User: The target is a DUF3037 domain-containing protein: MRDVYEYAVIRVVPRVERGELINAGVVLYCQPRDYLCARVELDETRLHALDAHADVDGVRHALGAYELSCTTDAGPLGGEPLGSRFRWLTAPRSTIVQTGPVHAGLTADPGAELERLVARLVRSL

The starting nanobody, numbered sequentially along its chain, is: QLQLVESGGGLVQAGGSMRLSCAASRNIDFYAMGWHRQAPGKQRELVAKIGTYVAVYADSVKGRFTISRDNTKNTVYLQMNSLKVEDTAVYYCAAWSRREHKYYWGQGTQVTVSS

Folding the sequences together gives this model.
């Protein structure tokens, strides 16, 4: 049985005014399966190619916050239902770490789908 | 399937330090790893959790405890400094599987802090 899921790429825009970016993660929500998870993976070489002065530790911290907001009740999203967390995490922002547009798809296994999306969209295949 | 084995617990004097280790039976790259503890007569509580880049801590241990992970060895550590008698508990290694929506737990290791 396949269920509808939503996802967004988590991206790093080291100089927001220039709009250049790299993909550094995926957040995926599947309401029928009560599934919310983010995977993050920063390529520091690509980040430095866009901005030699990038605050790598700040970027790691922000990416880590996306990841742990899906799995912990600690922090500002603690106690919120998974759908509300997803909408807060994917709200449009002009921050260095942000999400891209929300997309929808169908899957029988949201965990495997998240891994597939990371491989295809975040890693250079 | 994922098995977690804790080590490093024991008896320590207040003000002392101790390092716990948790060996995983397979790759831990994609788990949120953590340490929980349960003191006598109390419920199990989160001590620390670590993801890919950041960790979070219970307020009672901030500044004294440090969680770390070595994914190449499939191992998670808890460095405990400035130990207090109230830190006495069984400490459990935990791995959160978002795919299965459940924790995997170790069997626990006793930490006893004497005054």
């Amino acid at each position: 049985m396949r269920d509808v899921y939503e996802y967004a790429v988590i991206r790093v825009v080291p100089r927001v005014e220039r709009g250049e970016l790299i993909n550094a993660g995926v957040v995926l929500y599947c309401q029928p399966r009560d599934y919310l998870c983010a995977r993050v993976e920063l390529d520091e070489t690509r980040l430095h190619a866009l901005d030699a002065h990038a605050d790598v530790d700040g970027v790691r911290h922000a990416l880590g916050a996306y990841e742990l907001s899906c799995t912990t009740d600690a922090g500002p999203l603690g106690g919120e239902p998974l759908g509300s967390r997803f909408r807060w995490l994917t709200a449009p922002r002009s921050t260095i770490v942000q999400t891209g547009p929300v997309h929808a798809g169908l899957t029988a296994d949201p965990g495997a789908e998240l891994e597939r999306l990371v491989a295809r969209l975040v890693r250079s295949l | 399937q994922l098995q977690l084995v804790e080590s490093g617990g024991g008896l320590v004097q207040a003000g002392g330090s101790m390092r716990l280790s948790c060996a995983a039976s397979r790759n831990i790259d994609f788990y949120a790893m953590g340490w929980h503890r349960q003191a006598p007569g109390k419920q199990r509580e989160l001590v620390a959790k670590i993801g890919t880049y950041v960790a979070v801590y219970a307020d009672s241990v901030k500044g004294r405890f440090t969680i770390s992970r070595d994914n190449t060895k499939n191992t998670v550590y808890l460095q405990m400094n400035s130990l207090k008698v109230e830190d006495t508990a069984v400490y459990y290694c935990a791995a959160w599987s978002r795919r299965e929506h459940k924790y995997y737990w170790g069997q626990g290791t006793q930490v006893t802090v004497s005054s």

Advisor: All structures and effects on binding here are computed, so they are plausible guesses rather than measurements.

User: Binder Gly51, in CDR2, only grazes target Glu67 and Leu68. Would G51D make a stronger or a weaker candidate?

Advisor: Far weaker, the prediction suggests, with no reliable bound arrangement. Aspartate probably crowds a tight spot and repels target Glu67.

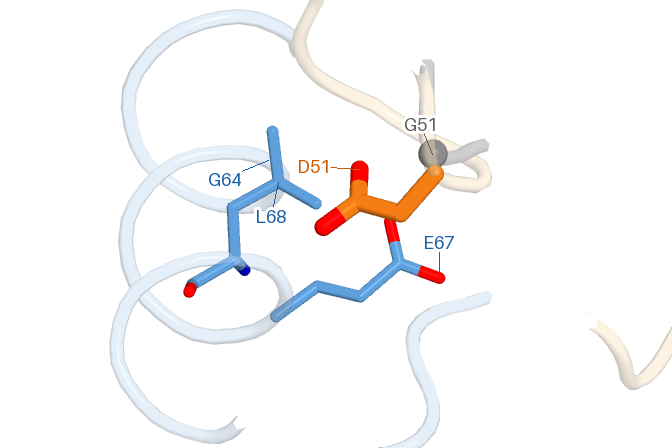
G51D overlaid on the earlier pose, with the old side chain gray, the new one orange, and target Gly64, Glu67 and Leu68 blue. The close-ups each come from a single predicted structure, whose polar contacts are dashed; the discussion ignores those that don't recur across predictions.

User: Binder Val54 rests against target His61, Gly64 and Leu68. Does V54K strengthen binding?

Advisor: No, predicted binding gets much weaker, and the mutant cannot be placed confidently. This helical patch may resist burying a charge.

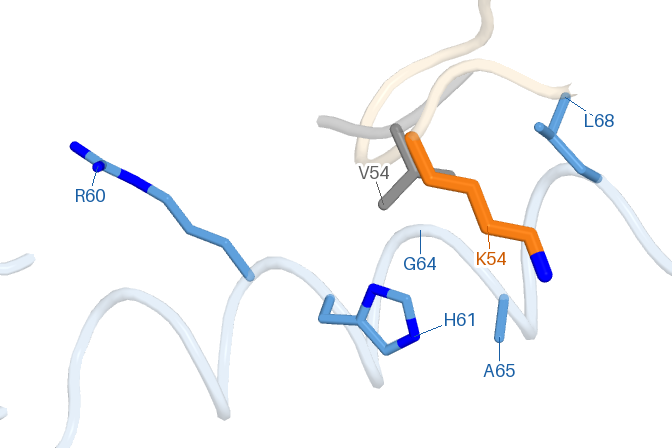
V54K overlaid on the earlier pose, near target His61, Gly64 and Leu68.

User: Binder Thr52 hydrogen-bonds to target Glu67, binder Arg98 touches target Cys37, and binder Arg99 pairs with target Asp109. How does T52P+R98K+R99Y look?

Advisor: Very poor; modelled binding deteriorates sharply, leaving no clear pose. Proline cannot donate hydrogen bonds and tyrosine cannot form a salt bridge, so either could contribute.

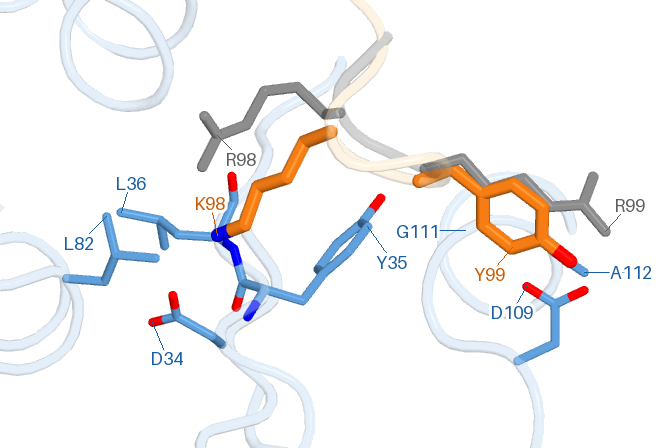
R98K and R99Y overlaid on the earlier pose, near target Tyr35, Asp109 and Ala112.

User: Binder Tyr53 lies against target Val40, Arg60 and Leu63 and hydrogen-bonds to Leu42's backbone. Would G51Y+Y53N, which also replaces the glycine, be stronger or weaker?

Advisor: Much weaker, by prediction, and no convincing complex emerges. The pair plausibly adds bulk where space is short while removing a well-packed ring.

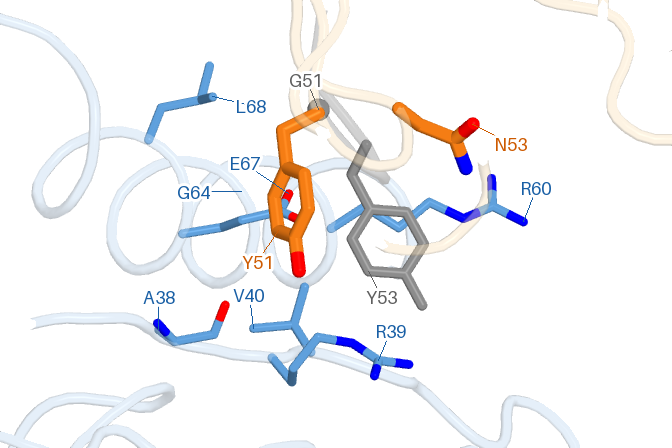
G51Y+Y53N overlaid on the earlier pose, near target Val40, Arg60 and Glu67.

User: Binder Trp96, in CDR3, contacts target Thr71. Does W96F strengthen binding?

Advisor: Yes, it is predicted to, making this the running best. Binder Phe96 touches both target Thr71 and Cys37, and binder Arg98 gains contact with target Arg39. The smaller ring may let the loop settle closer.

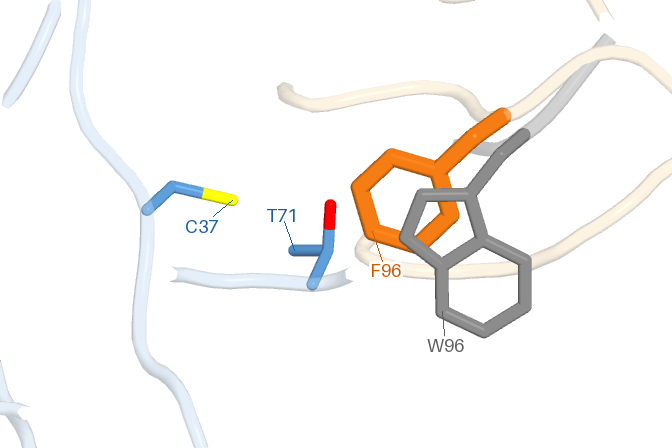
W96F beside target Cys37 and Thr71.

User: Binder Arg99 now pairs with target Asp109 and Glu115, while binder Tyr53 keeps its contacts. How does Y53Q+R99Y look?

Advisor: Very poor; expected binding falls steeply, with no dependable pose. Giving up aromatic packing and two salt bridges together is the likely cause.

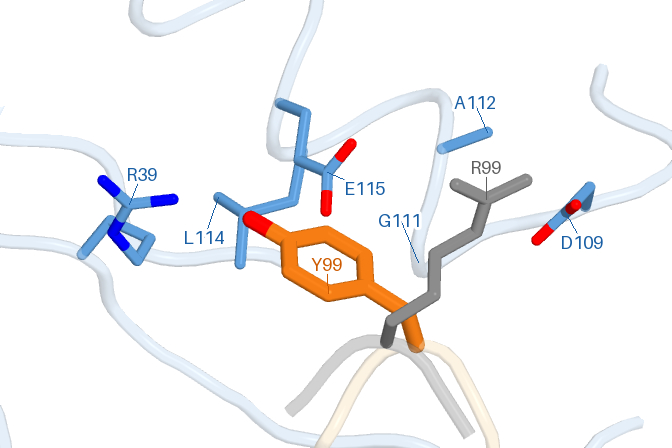
R99Y overlaid on the earlier pose, near target Asp109 and Glu115.

User: Binder His101 touches target Tyr35 and hydrogen-bonds to the backbone of Asp34 and Leu36. Binder Thr52 still bonds to target Glu67. Would T52N+H101Y be stronger or weaker?

Advisor: Weaker, it seems from the prediction. Binder Asn52 adds hydrogen bonds to target Arg39 and Val40, but binder Tyr101 lacks the bond to target Asp34. Binder Tyr53 and Phe96 also lose touch with target Leu63 and Cys37, respectively, suggesting a poorer overall fit.

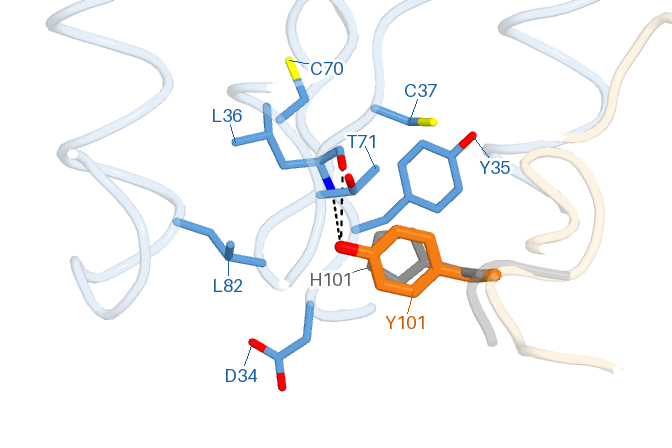
H101Y beside target Asp34, Tyr35 and Leu36.

User: Binder Ala32, in CDR1, makes no lasting contact. Does changing it alongside that same pair, as A32I+T52N+H101Y, strengthen binding?

Advisor: Yes, computed binding strengthens, and all three join W96F in the running best. Binder Ile32 reaches target Leu68, binder Tyr101 bonds to the backbone of both target Asp34 and Leu36, and binder Asp29 gains salt bridges to target Arg39 and Arg123. Only A32I separates this mutant from the previous one, so its hydrophobic contact probably helps seat the loops.

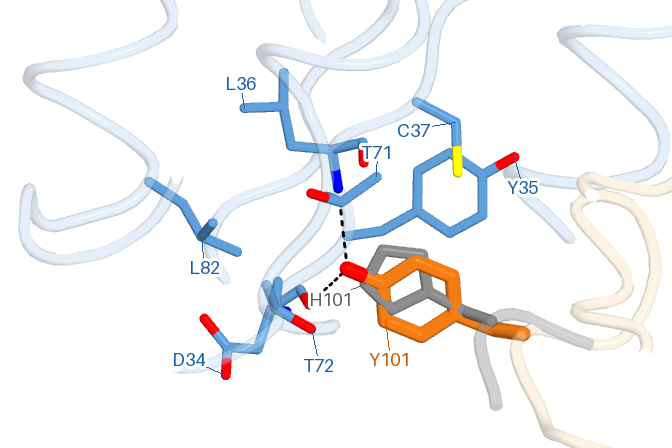
H101Y beside target Asp34, Tyr35, Leu36 and Cys37.

User: Binder Asn52 bonds to target Val40 and Glu67, and binder Tyr101 lies along the target strand from Asp34 to Cys37. How does N52E+Y101L look?

Advisor: Very poor; predicted binding deteriorates greatly. Binder Glu52 keeps only its backbone bond to target Glu67, and binder Leu101 touches only target Tyr35. Lost hydrogen bonds, and perhaps repulsion between the glutamates, could explain it.

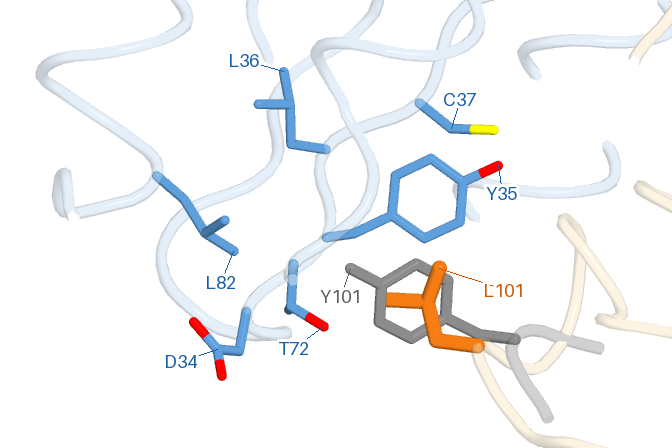
Y101L beside target Asp34, Tyr35 and Leu36.

User: Binder Val56 leans on target Leu68, and binder Arg99 holds its two salt bridges. Would V56W+R99Y be stronger or weaker?

Advisor: Far weaker, as modelled. Binder Trp56 meets target Gly75 and Pro76 instead, while binder Tyr99 rests on target Gly111 and Ala112. The salt bridges from binder positions 29 and 99 vanish, and the new packing apparently cannot compensate.

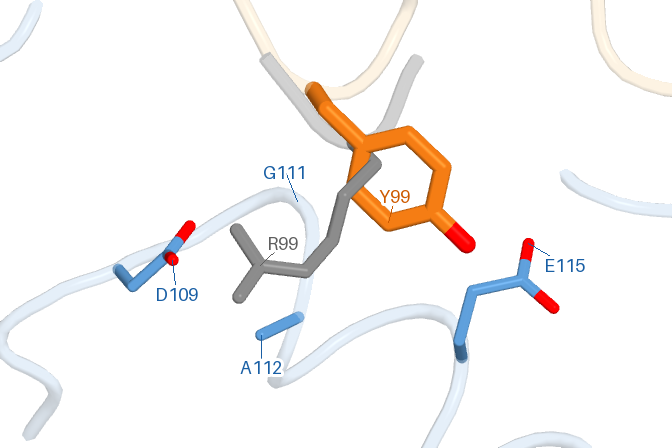
R99Y beside target Asp109, Gly111, Ala112 and Glu115.

User: Binder Phe30 touches target Arg39, Leu114 and Glu115. Does D29R+F30Y+R99K, which also replaces both of those salt-bridging residues, strengthen binding?

Advisor: No, binding is expected to weaken. Binder Arg29 finds no steady partner, Lys99 only brushes the surface, and Tyr30 retains just target Arg39. Reversing the charge near two target arginines may hurt, though the effects are not separated here.

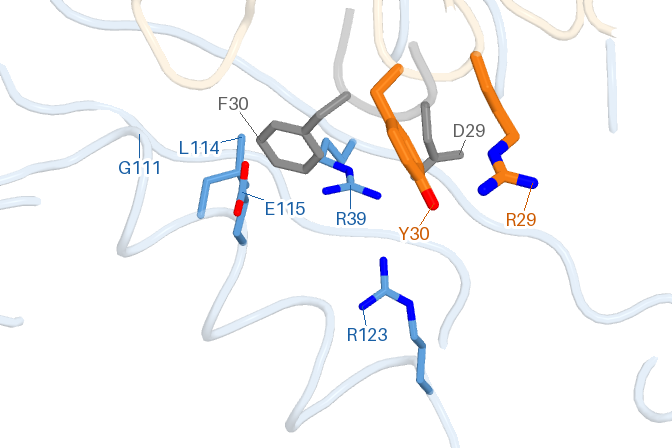
D29R and F30Y near target Arg39, Leu114, Glu115 and Arg123.

User: Binder Gly51 still skims the target helix, Tyr53 packs between helix and strand, and Arg99 pairs with the two acids. How does G51K+Y53L+R99H look?

Advisor: Very poor; computed binding drops sharply, and the placement is uncertain. Crowding, reduced packing and a largely lost charge may all contribute.

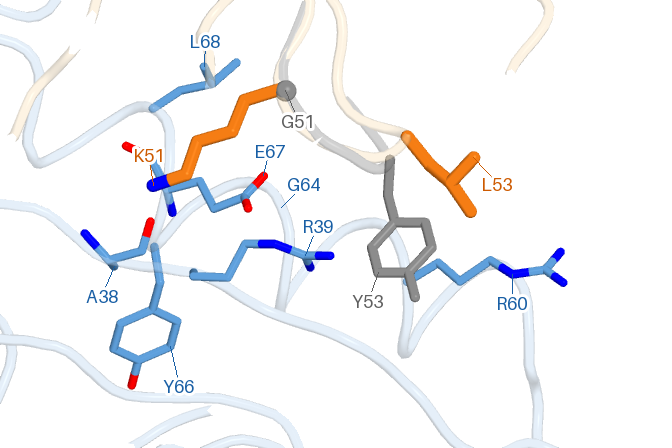
G51K and Y53L overlaid on the earlier pose, near target Arg60, Gly64 and Glu67.

User: Besides its salt bridges, binder Arg99 touches target Ala112. Would R99K alone be stronger or weaker?

Advisor: Weaker, according to the prediction. Lysine keeps only the bridge to target Glu115. Charge alone seems insufficient: arginine's broad, branched tip is probably better at spanning both acids.

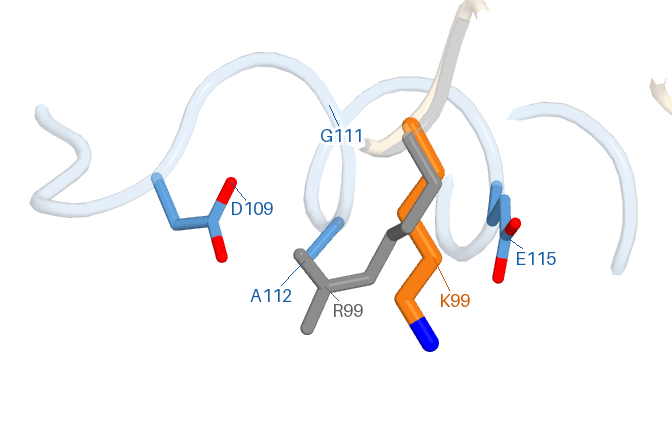
R99K beside target Asp109, Ala112 and Glu115.

User: Binder Asp29 and Phe30 both contact target Arg39, and binder Tyr101 grips the target strand. Does D29A+F30V+Y101G strengthen binding?

Advisor: No, modelled binding gets weaker. Binder Ala29 and Val30 make no consistent contact, and Gly101 hardly reaches target Tyr35. The smaller residues probably leave too little surface engaged.

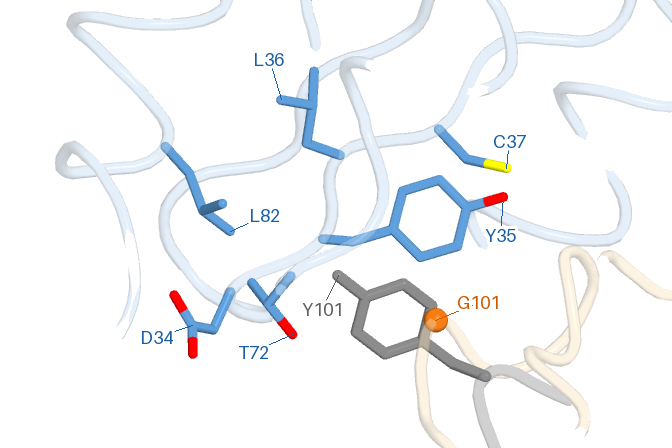
Y101G beside target Asp34, Tyr35 and Leu36.

User: Binder Val54 still sits on target His61, Gly64 and Leu68, and binder Tyr103 hydrogen-bonds to target Asp73. How does V54Y+Y103V look?

Advisor: Very poor; predicted binding declines steeply. Binder Tyr54 loses target His61, and binder Val103 has no stable partner. An awkward ring on the helix, the missing hydrogen bond, or both may be responsible.

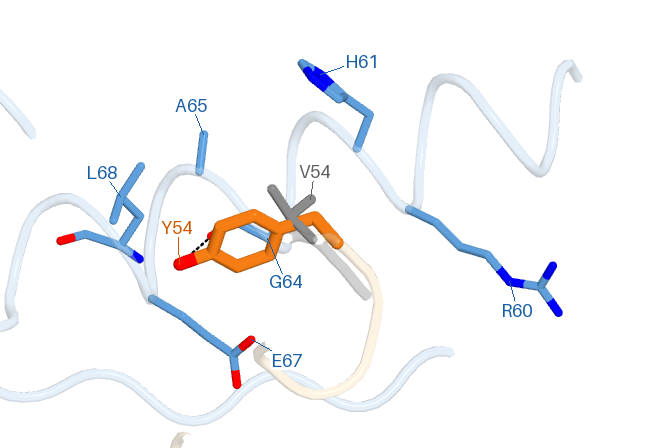
V54Y beside target His61, Gly64 and Leu68.

User: Would N52K+V54L be stronger or weaker? It replaces the same valine and the binder asparagine that bonds to target Val40's backbone.

Advisor: Stronger, the prediction suggests, so it becomes the running best. Binder Leu54 keeps valine's contacts and adds target Ala65, while binder Lys52 lies against target Val40 and retains the backbone bond to target Glu67. Binder Leu46 and Lys49 gain contact with target Asp73 and Leu68, respectively, although binder Asp29 loses its salt bridges. Fuller packing along the helix is a plausible reason, but neither change can be credited alone.

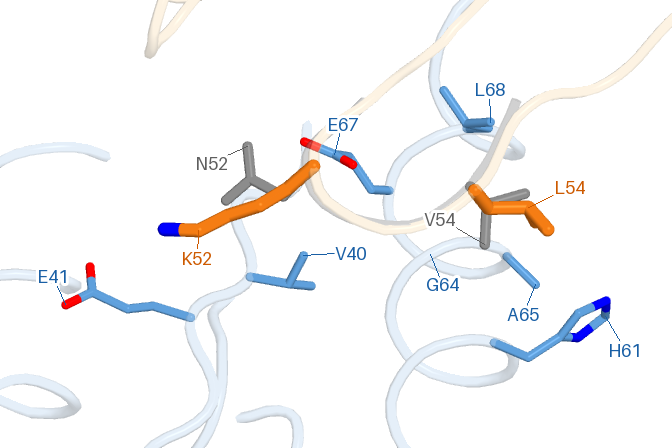
N52K+V54L beside target Val40, His61, Ala65, Glu67 and Leu68.

User: Which design is best overall?

Advisor: The one carrying A32I+T52K+V54L+W96F+H101Y relative to the start. It is predicted to bind far better, with a confidently modelled interface.

Its sequence is: QLQLVESGGGLVQAGGSMRLSCAASRNIDFYIMGWHRQAPGKQRELVAKIGKYLAVYADSVKGRFTISRDNTKNTVYLQMNSLKVEDTAVYYCAAFSRREYKYYWGQGTQVTVSS

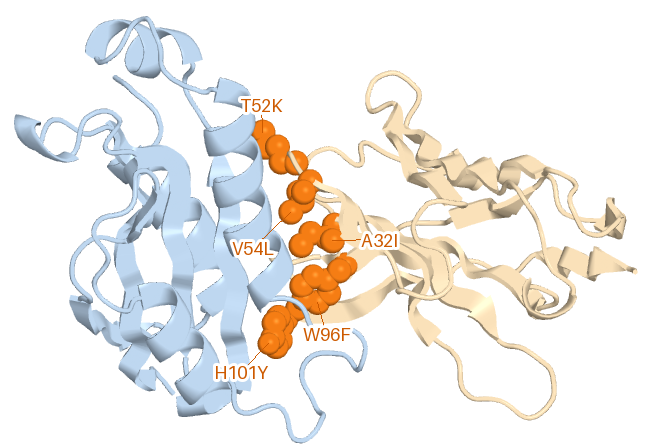
The final complex, with the target pale blue, the binder pale orange, and side chains that differ from the start as orange spheres.

User: What does this target want from a binder?

Advisor: The predictions favor medium-sized hydrophobic side chains around target Leu68, supplied by binder Ile32, Leu54 and Val56. They prefer phenylalanine to tryptophan at binder position 96, against target Cys37 and Thr71, and arginine at 99, spanning target Asp109 and Glu115.

The favored design also has binder Tyr53 and Tyr101, which combine ring packing with hydrogen bonds to the target backbone, and Lys52, whose backbone bonds to target Glu67. These positions change only in combinations, so their individual preferences are less certain.

The clearest things to avoid in the binder are aspartate in place of Gly51 and lysine at 54 or 99. More broadly, every mutant that replaces binder Gly51, Tyr53 or Arg99 is predicted to bind more weakly, which favors keeping all three.